The site on this HPr domain-containing protein from an unclassified Geomicrobium poses a problem of mixed chemistry. Exposed hydrophobic side chains lie among hydroxyl groups, backbone amides and charges of both signs, so a partner must cover nonpolar surface while compensating any polar group it takes away from water. The partner here is a helical minibinder of 71 residues.

Target sequence: MREAQIITIQLDENQTIFELSHCLSRYKSEVFVKKRVGGALYDVNLKSVLGLINLQLKNDDVVTVYAVGHDSREAVEAAVDFLS

Starting binder sequence: GPSPVEIVIERLMGYLPPGYSPRIRARARRFLRRNLSSNREALARLKRRLDDPDFLRREIPDLIEIVEAED

Predicted complex (target, then binder):
Amino acid sequence: MREAQIITIQLDENQTIFELSHCLSRYKSEVFVKKRVGGALYDVNLKSVLGLINLQLKNDDVVTVYAVGHDSREAVEAAVDFLS
Amino acid sequence: GPSPVEIVIERLMGYLPPGYSPRIRARARRFLRRNLSSNREALARLKRRLDDPDFLRREIPDLIEIVEAED
């Protein structure tokens, strides 16, 4: 099963993106963020520390959040709630 | 003894499949050393779970994608 939402990133100053990877660990779905920077498309697993440091998500970035798995809807909703 | 950065690097490199060239392996070590030396929270999160093979294996596809894109 696959779910996707397009959002604008709005992180609180006290939130770290790395807390998201921990929160998502309870879901069986793989959860990704897709971000276009110029001509390059980045597609990063949100459960990955190395992917997150390479992506450098910033407030006002417009991204697609998607997940693949049986609990994909719940996983996308949790990620979107964290990121927006 | 080895630094926390080097401990994490060696543990992650142990999960890299054996078919990758010395050039790709060197790129991976360079990326990890640079970013884990400068990002204390990333280092701490990886170090906290060094005994979790499923967690560490999840890092490998992204590491490979990153270093293969450095062309």
């Amino acid at each position: 099963m696959r779910e996707a939402q397009i959002i604008t990133i709005q992180l609180d100053e006290n939130q770290t993106i790395f807390e998201l990877s921990h929160c998502l660990s309870r879901y069986k779905s793989e959860v990704f963020v897709k971000k276009r920077v110029g001509g390059a498309l980045y597609d990063v697993n949100l459960k990955s520390v190395l992917g997150l440091i390479n992506l450098q998500l910033k407030n006002d970035d417009v991204v697609t959040v998607y997940a693949v798995g049986h609990d994909s809807r719940e996983a996308v909703e949790a990620a979107v709630d964290f990121l927006s | 003894g080895p630094s926390p950065v080097e401990i994490v690097i060696e543990r992650l490199m142990g999960y890299l499949p054996p078919g990758y060239s010395p050039r790709i392996r060197a790129r991976a070590r360079r990326f990890l050393r640079r970013n884990l030396s400068s990002n204390r929270e990333a280092l701490a999160r990886l170090k906290r779970r060094l005994d979790d093979p499923d967690f560490l294996r999840r890092e490998i596809p992204d590491l490979i994608e990153i270093v293969e894109a450095e062309d």

Every structure and every effect on binding described here is a computational prediction, not a measurement. Each trial makes one or more substitutions in the binder and is compared with the working design, the best sequence up to that point.

Trial 1 changes glutamate 41 to phenylalanine and glutamate 59 to threonine, and is computed to be strongly unfavorable. In the starting design, Glu41 hydrogen-bonds to target Thr16 and rests against target Phe18, while Glu59 hydrogen-bonds to target Ser48 and to the backbone of target Val49 and Leu50. The variant has no reliably predicted binding geometry. Threonine is probably too short to replace a carboxylate at those backbone amides, but the effects of the two substitutions cannot be separated.

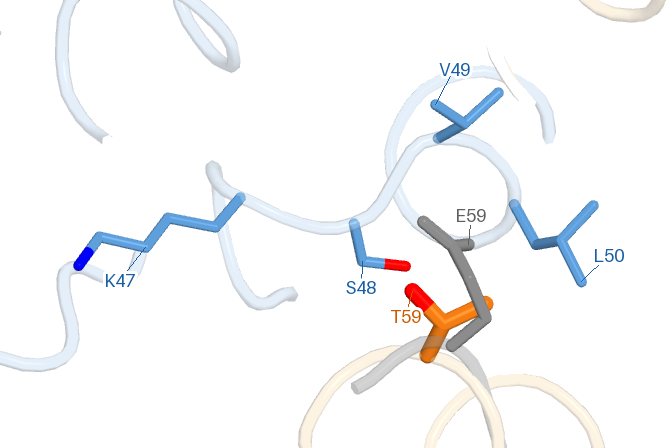
Glutamate 59 to threonine, overlaid on the earlier design's pose, with the old side chain in gray, the new one in orange and target Lys47, Ser48, Val49 and Leu50 in blue. Throughout, dashed lines are the polar contacts of just the one model drawn; the text goes by what most predictions agree on, which may be fewer bonds.

In trial 2, phenylalanine 31 to leucine together with glutamate 41 to asparagine is computed to be unfavorable. Phe31 lies against target Leu50 and Ile53 beforehand, and the variant cannot be placed with confidence. Leucine offers that hydrophobic pair less surface, and asparagine has less reach toward target Thr16, so either change could be responsible.

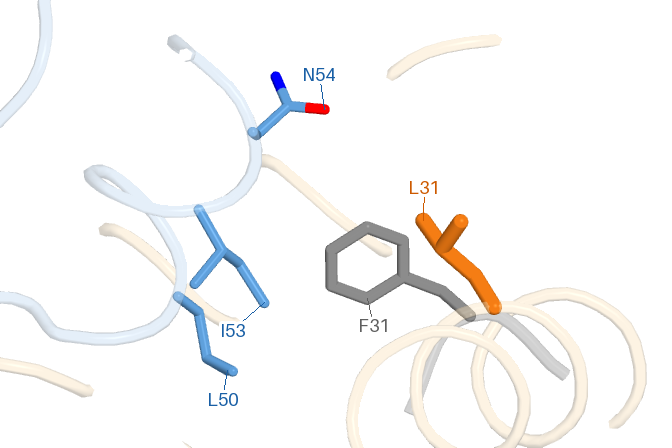
Phenylalanine 31 to leucine, superimposed on the earlier pose, beside target Leu50, Ile53 and Asn54.

Trial 3 tests glutamate 41 to valine alone, and the computed effect is unfavorable. Valine cannot reproduce the side-chain hydrogen bond to target Thr16, which may matter in this version of the interface, although the modelled complex is too uncertain to show new contacts. The starting sequence remains the working design.

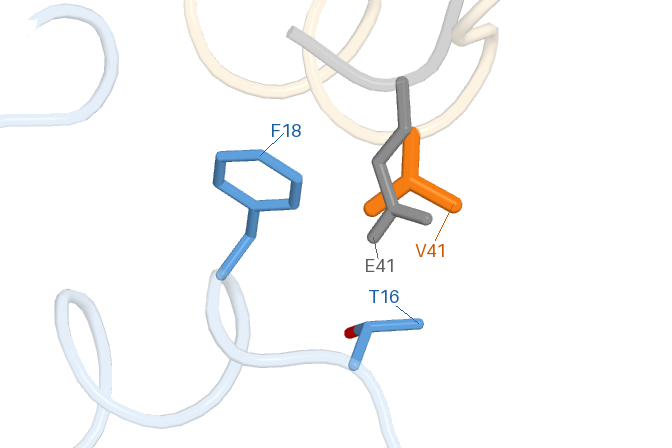
Glutamate 41 to valine, with target Thr16 and Phe18.

Arginine 58 to isoleucine, in trial 4, is computed to be favorable. Arg58 forms a salt bridge with target Glu30, but in lying along target Asn45 and Lys47 it also brings its positive charge close to that of the lysine. Isoleucine keeps both of those packing contacts and adds target Ser48. Binder Leu46 and Ile66 now touch target Leu50, while Glu59 ceases to pack against it. Relief of repulsion and better nonpolar packing plausibly outweigh the lost salt bridge, and Ile58 is carried forward.

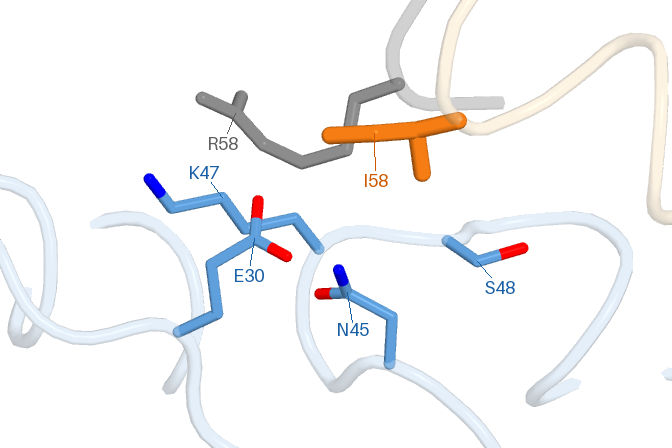
Arginine 58 to isoleucine, with target Glu30, Asn45, Lys47 and Ser48.

Trial 5 changes phenylalanine 31 to tryptophan and is computed to be favorable. In the working design at this stage, Phe31 touches only target Asn54, whereas the larger indole spans target Ile53 and Asn54. The broader coverage appears to compensate for two losses, the contact of binder Leu32 with target Leu50 and the hydrogen bond from binder Glu41 to target Thr16. Trp31 joins the working design.

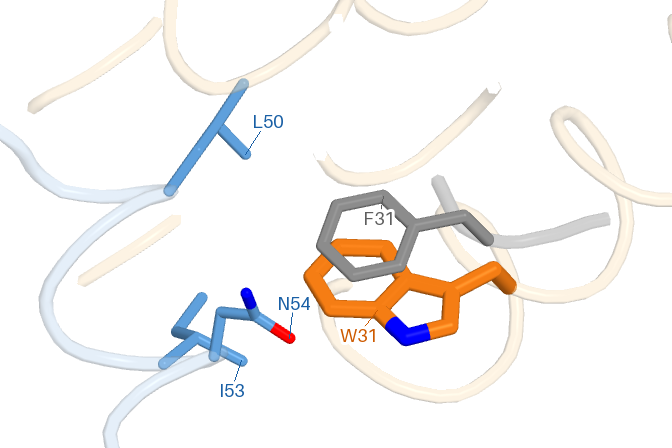
Phenylalanine 31 to tryptophan, with target Leu50, Ile53 and Asn54.

Trial 6 applies glutamate 41 to valine to this new background, where it is computed to be neutral. Both side chains lie against target Phe18, and binder Phe55 gains a contact with target Val49. Unlike in trial 3, Glu41 has no hydrogen bond to lose, which may explain why the same substitution fares differently. It is not kept.

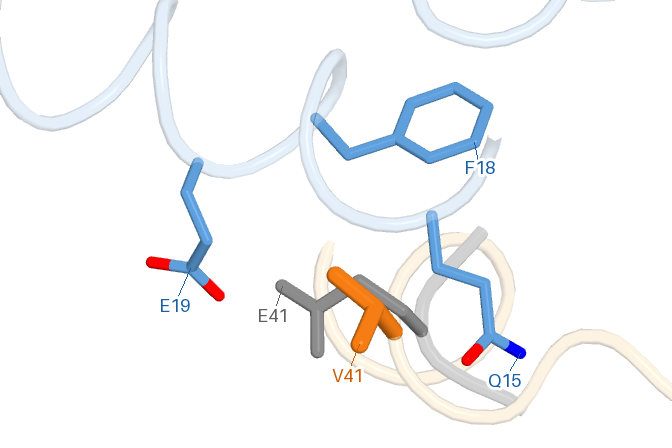
Glutamate 41 to valine, with target Gln15, Phe18 and Glu19.

In trial 7, arginine 57 to lysine is computed to be unfavorable. In the working design it is Arg57 that forms a salt bridge with target Glu30, and lysine makes no persistent contact with the target. Positive charge alone therefore seems insufficient without the reach and hydrogen-bonding geometry of the guanidinium group. Binder Leu32 and Glu41 regain their contacts with target Leu50 and Thr16, but these do not offset the change.

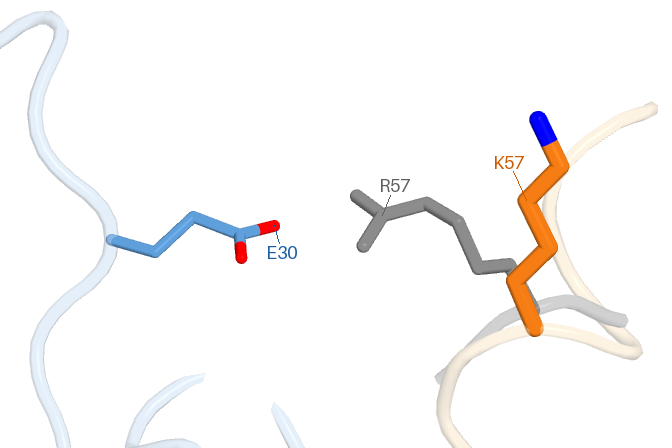
Arginine 57 to lysine, with target Glu30.

Trial 8, asparagine 35 to tryptophan, gives an unfavorable computed result. Tryptophan retains the contact of Asn35 with target Ile53 and extends to target Gln56, and the same Leu32 and Glu41 contacts return. These gains do not explain the outcome, and they show that a design can touch more of the target yet fare worse.

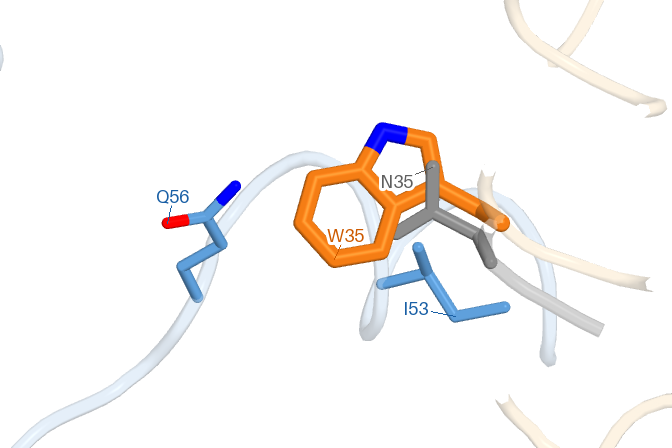
Asparagine 35 to tryptophan, with target Ile53 and Gln56.

Alanine 42 to phenylalanine, in trial 9, is computed to make little difference. Ala42 touches target Phe18, and the aromatic ring additionally reaches target Val49 and Ile53. Binder Asp62 gains contact with target Leu50, but binder Arg45 loses its hydrogen bond to the backbone of target Phe18. Added packing and lost hydrogen bonding may roughly cancel, and alanine stays.

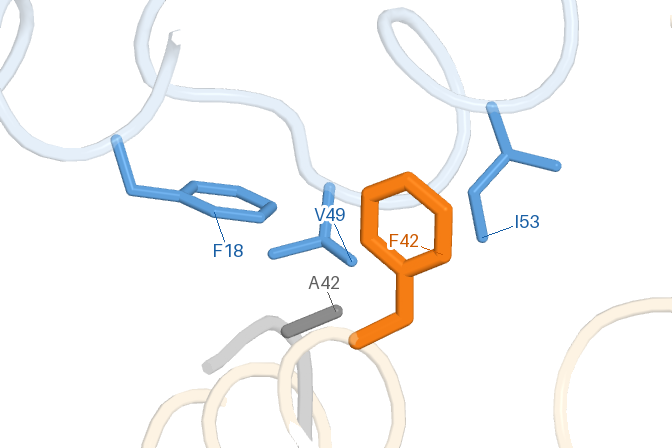
Alanine 42 to phenylalanine, with target Phe18, Val49 and Ile53.

Trial 10 changes leucine 32 to glutamate, which is computed to be strongly unfavorable. Leu32 only grazes target Leu50 in the working design, yet the variant yields no dependable pose. So light a contact hardly accounts for the effect. A likelier cause is the cost of placing a carboxylate in nonpolar surroundings, either beside the target leucine or within the binder's own fold.

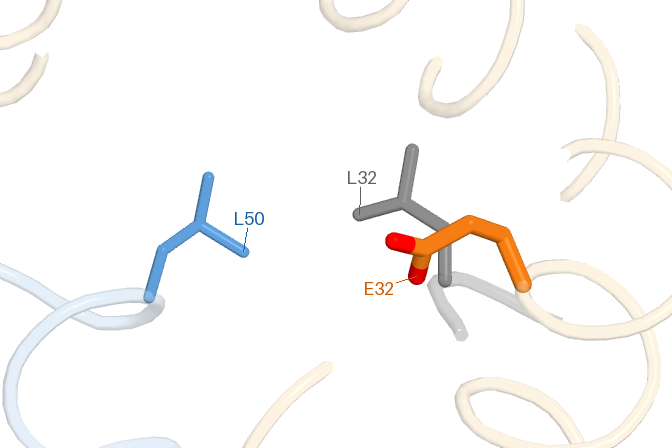
Leucine 32 to glutamate, overlaid on the earlier pose, beside target Leu50.

For trial 11, asparagine 35 to glutamine, the computed effect is neutral. The longer amide rests on target Ile53 as the shorter one does, and binder Asp62 picks up a contact with target Leu50. The position apparently accepts a modest extension more readily than the bulk of tryptophan. The working design keeps Asn35.

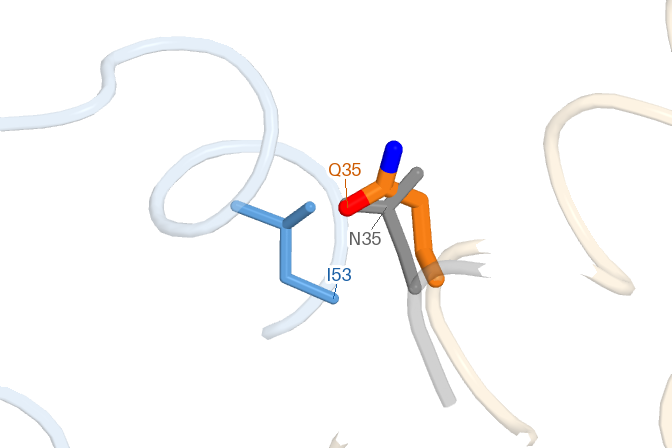
Asparagine 35 to glutamine, with target Ile53.

Trial 12 changes arginine 45 to lysine and is computed to leave binding about the same. Arg45 lies against target Phe18 and hydrogen-bonds to its backbone. Lysine gives up that bond but contacts both target Phe18 and Val49, while binder Leu32 and Glu41 recover their contacts with target Leu50 and Thr16. The backbone hydrogen bond thus appears replaceable, although the substitution is not adopted.

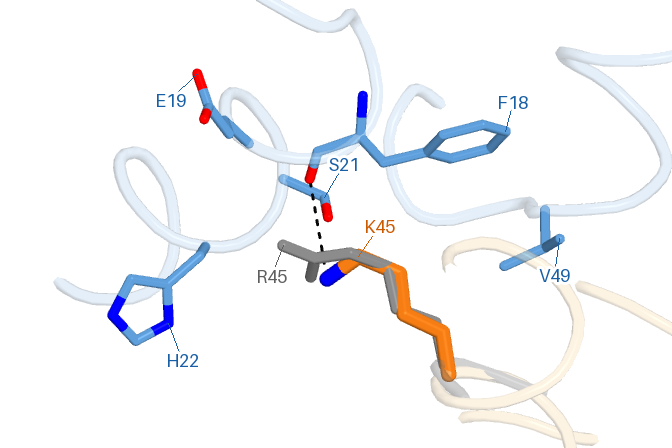
Arginine 45 to lysine, with target Phe18, Glu19, Ser21, His22 and Val49.

Arginine 57 to leucine, in trial 13, is computed to be unfavorable. The salt bridge to target Glu30 disappears, and leucine finds no lasting partner on the target. New packing of binder Trp31, Leu32 and Glu59 against target Leu50 does not make up the difference. Taken with the lysine variant, this suggests that the salt bridge is what makes Arg57 valuable.

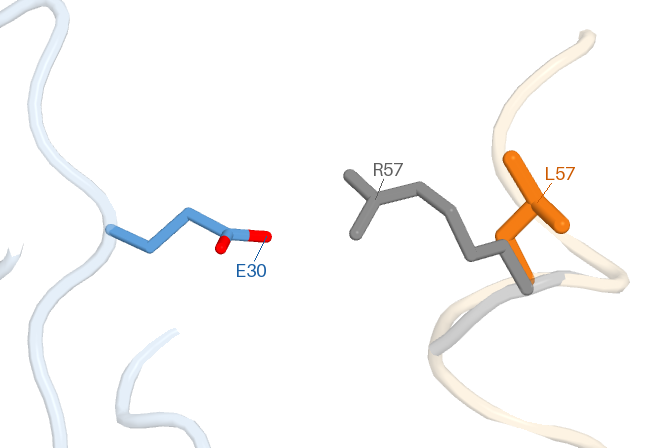
Arginine 57 to leucine, with target Glu30.

Trial 14 combines arginine 45 to lysine with isoleucine 66 to serine, and the pair is computed to be strongly unfavorable. Here Lys45 preserves the hydrogen bond to the target Phe18 backbone and touches target Phe18 and Val49. Ile66 covers target Leu50 and Asn54, whereas serine only brushes Asn54. Elsewhere, binder Trp31 reaches target Leu50, and binder Glu41 regains its bond to target Thr16 but approaches the like charge of target Glu19. Because Lys45 alone is neutral in trial 12, the loss of hydrophobic bulk at position 66 is the probable cause.

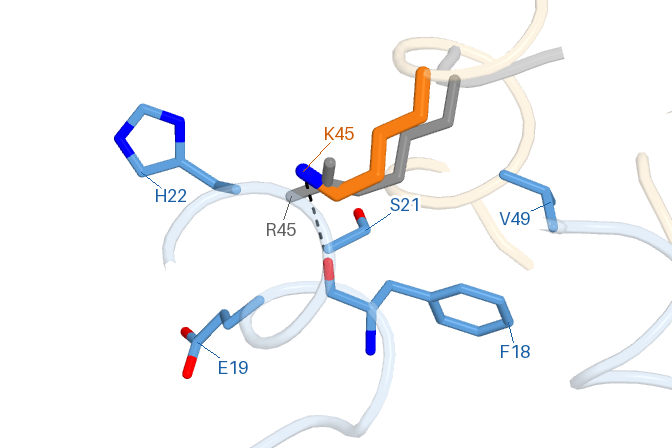
Arginine 45 to lysine, shown near target Phe18, Glu19, Ser21, His22 and Val49.

In trial 15, glutamate 59 to valine with leucine 63 to glutamate is computed to be strongly unfavorable. No trustworthy complex emerges, so interpretation rests on the old contacts. Valine cannot accept the hydrogen bonds that link Glu59 to target Ser48 and the adjoining backbone, and glutamate puts a charge where Leu63 meets target Leu50. Either mismatch could suffice, and the working design is unchanged.

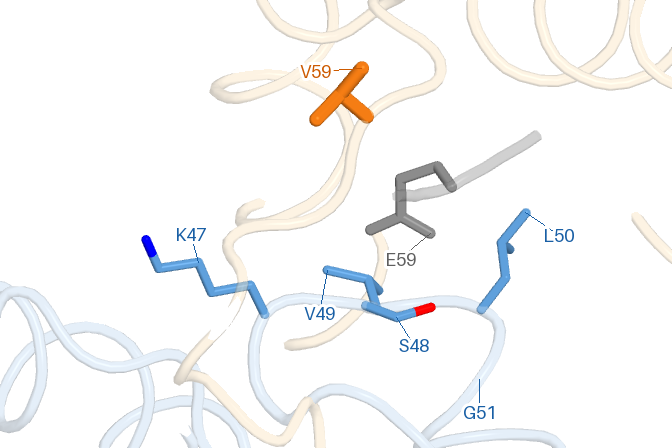
Glutamate 59 to valine, superimposed on the earlier pose, with target Lys47, Ser48, Val49, Leu50 and Gly51.

Trial 16 changes serine 38 to arginine and the binder's lysine 47 to leucine, with a favorable computed outcome. Neither position holds a stable contact with the target before or after. The gains lie elsewhere: binder Asp54 forms a salt bridge with target Lys47, Leu32 again meets target Leu50, and Glu41 hydrogen-bonds to target Thr16. An indirect effect on how the binder's helices sit is plausible, but it cannot be assigned to either substitution. Both are carried forward.

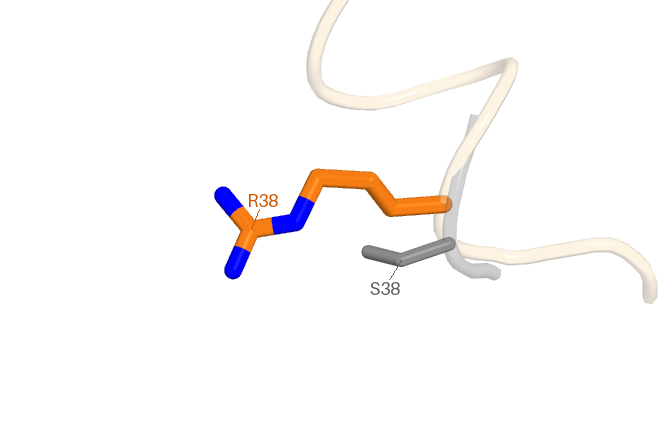
Serine 38 to arginine, with no target residue near enough to be drawn.

Arginine 45 to histidine, in trial 17, is computed to be neutral. Histidine maintains both the packing against target Phe18 and the hydrogen bond to its backbone. Binder Asn39 gains contact with that residue as Glu41 loses it. Position 45 seems tolerant of side chains that still lie against the target phenylalanine, and arginine is retained.

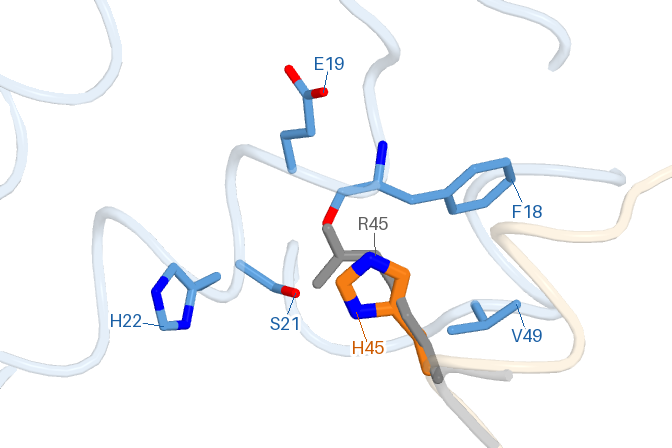
Arginine 45 to histidine, with target Phe18, Glu19, Ser21, His22 and Val49.

The best design overall is that of trial 16, whose binding is computed to be far more favorable than that of the starting design. It carries phenylalanine 31 to tryptophan, serine 38 to arginine, lysine 47 to leucine and arginine 58 to isoleucine, and its interface is predicted with confidence.

Final binder sequence: GPSPVEIVIERLMGYLPPGYSPRIRARARRWLRRNLSRNREALARLLRRLDDPDFLRIEIPDLIEIVEAED

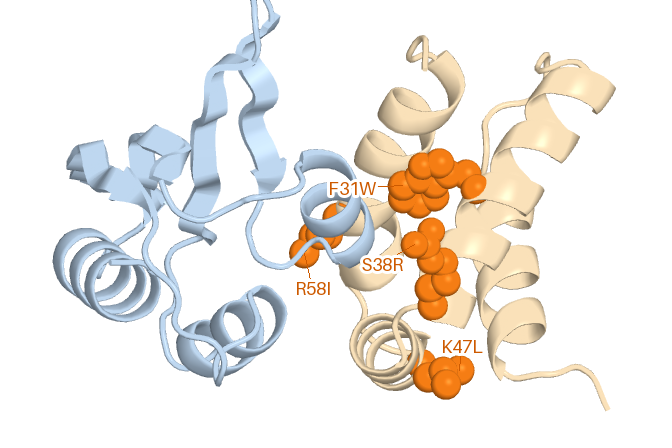
The whole final complex, with the target in pale blue, the binder in pale orange and the side chains that differ from the start as orange spheres.

The predictions favor a binder that surrounds target Val49, Leu50 and Ile53 with nonpolar side chains. Binder Leu12, Leu32, Leu63 and Ile66 gather around target Leu50, Leu46 meets target Val49, and tryptophan is preferred to phenylalanine at position 31, over target Ile53 and Asn54. Beside target Lys47, position 58 is better served by isoleucine than by a positively charged arginine.

Around this patch, the favored design places polar groups precisely: Arg57 pairs with target Glu30, Asp54 with target Lys47, and Glu59 and Asp62 with target Ser48. Glu59 also engages the target backbone, although the evidence for its importance comes only from paired substitutions. Near target Phe18, positions 42 and 45 are more permissive, and the value of Glu41 appears to depend on whether it bonds to target Thr16. Arg38 and Leu47 are favored as a pair despite making no steady contact.

The predictions argue against a negative charge or a small polar residue among the side chains surrounding target Leu50, against lysine or leucine at position 57, and against tryptophan at position 35, even though it adds contact with the target.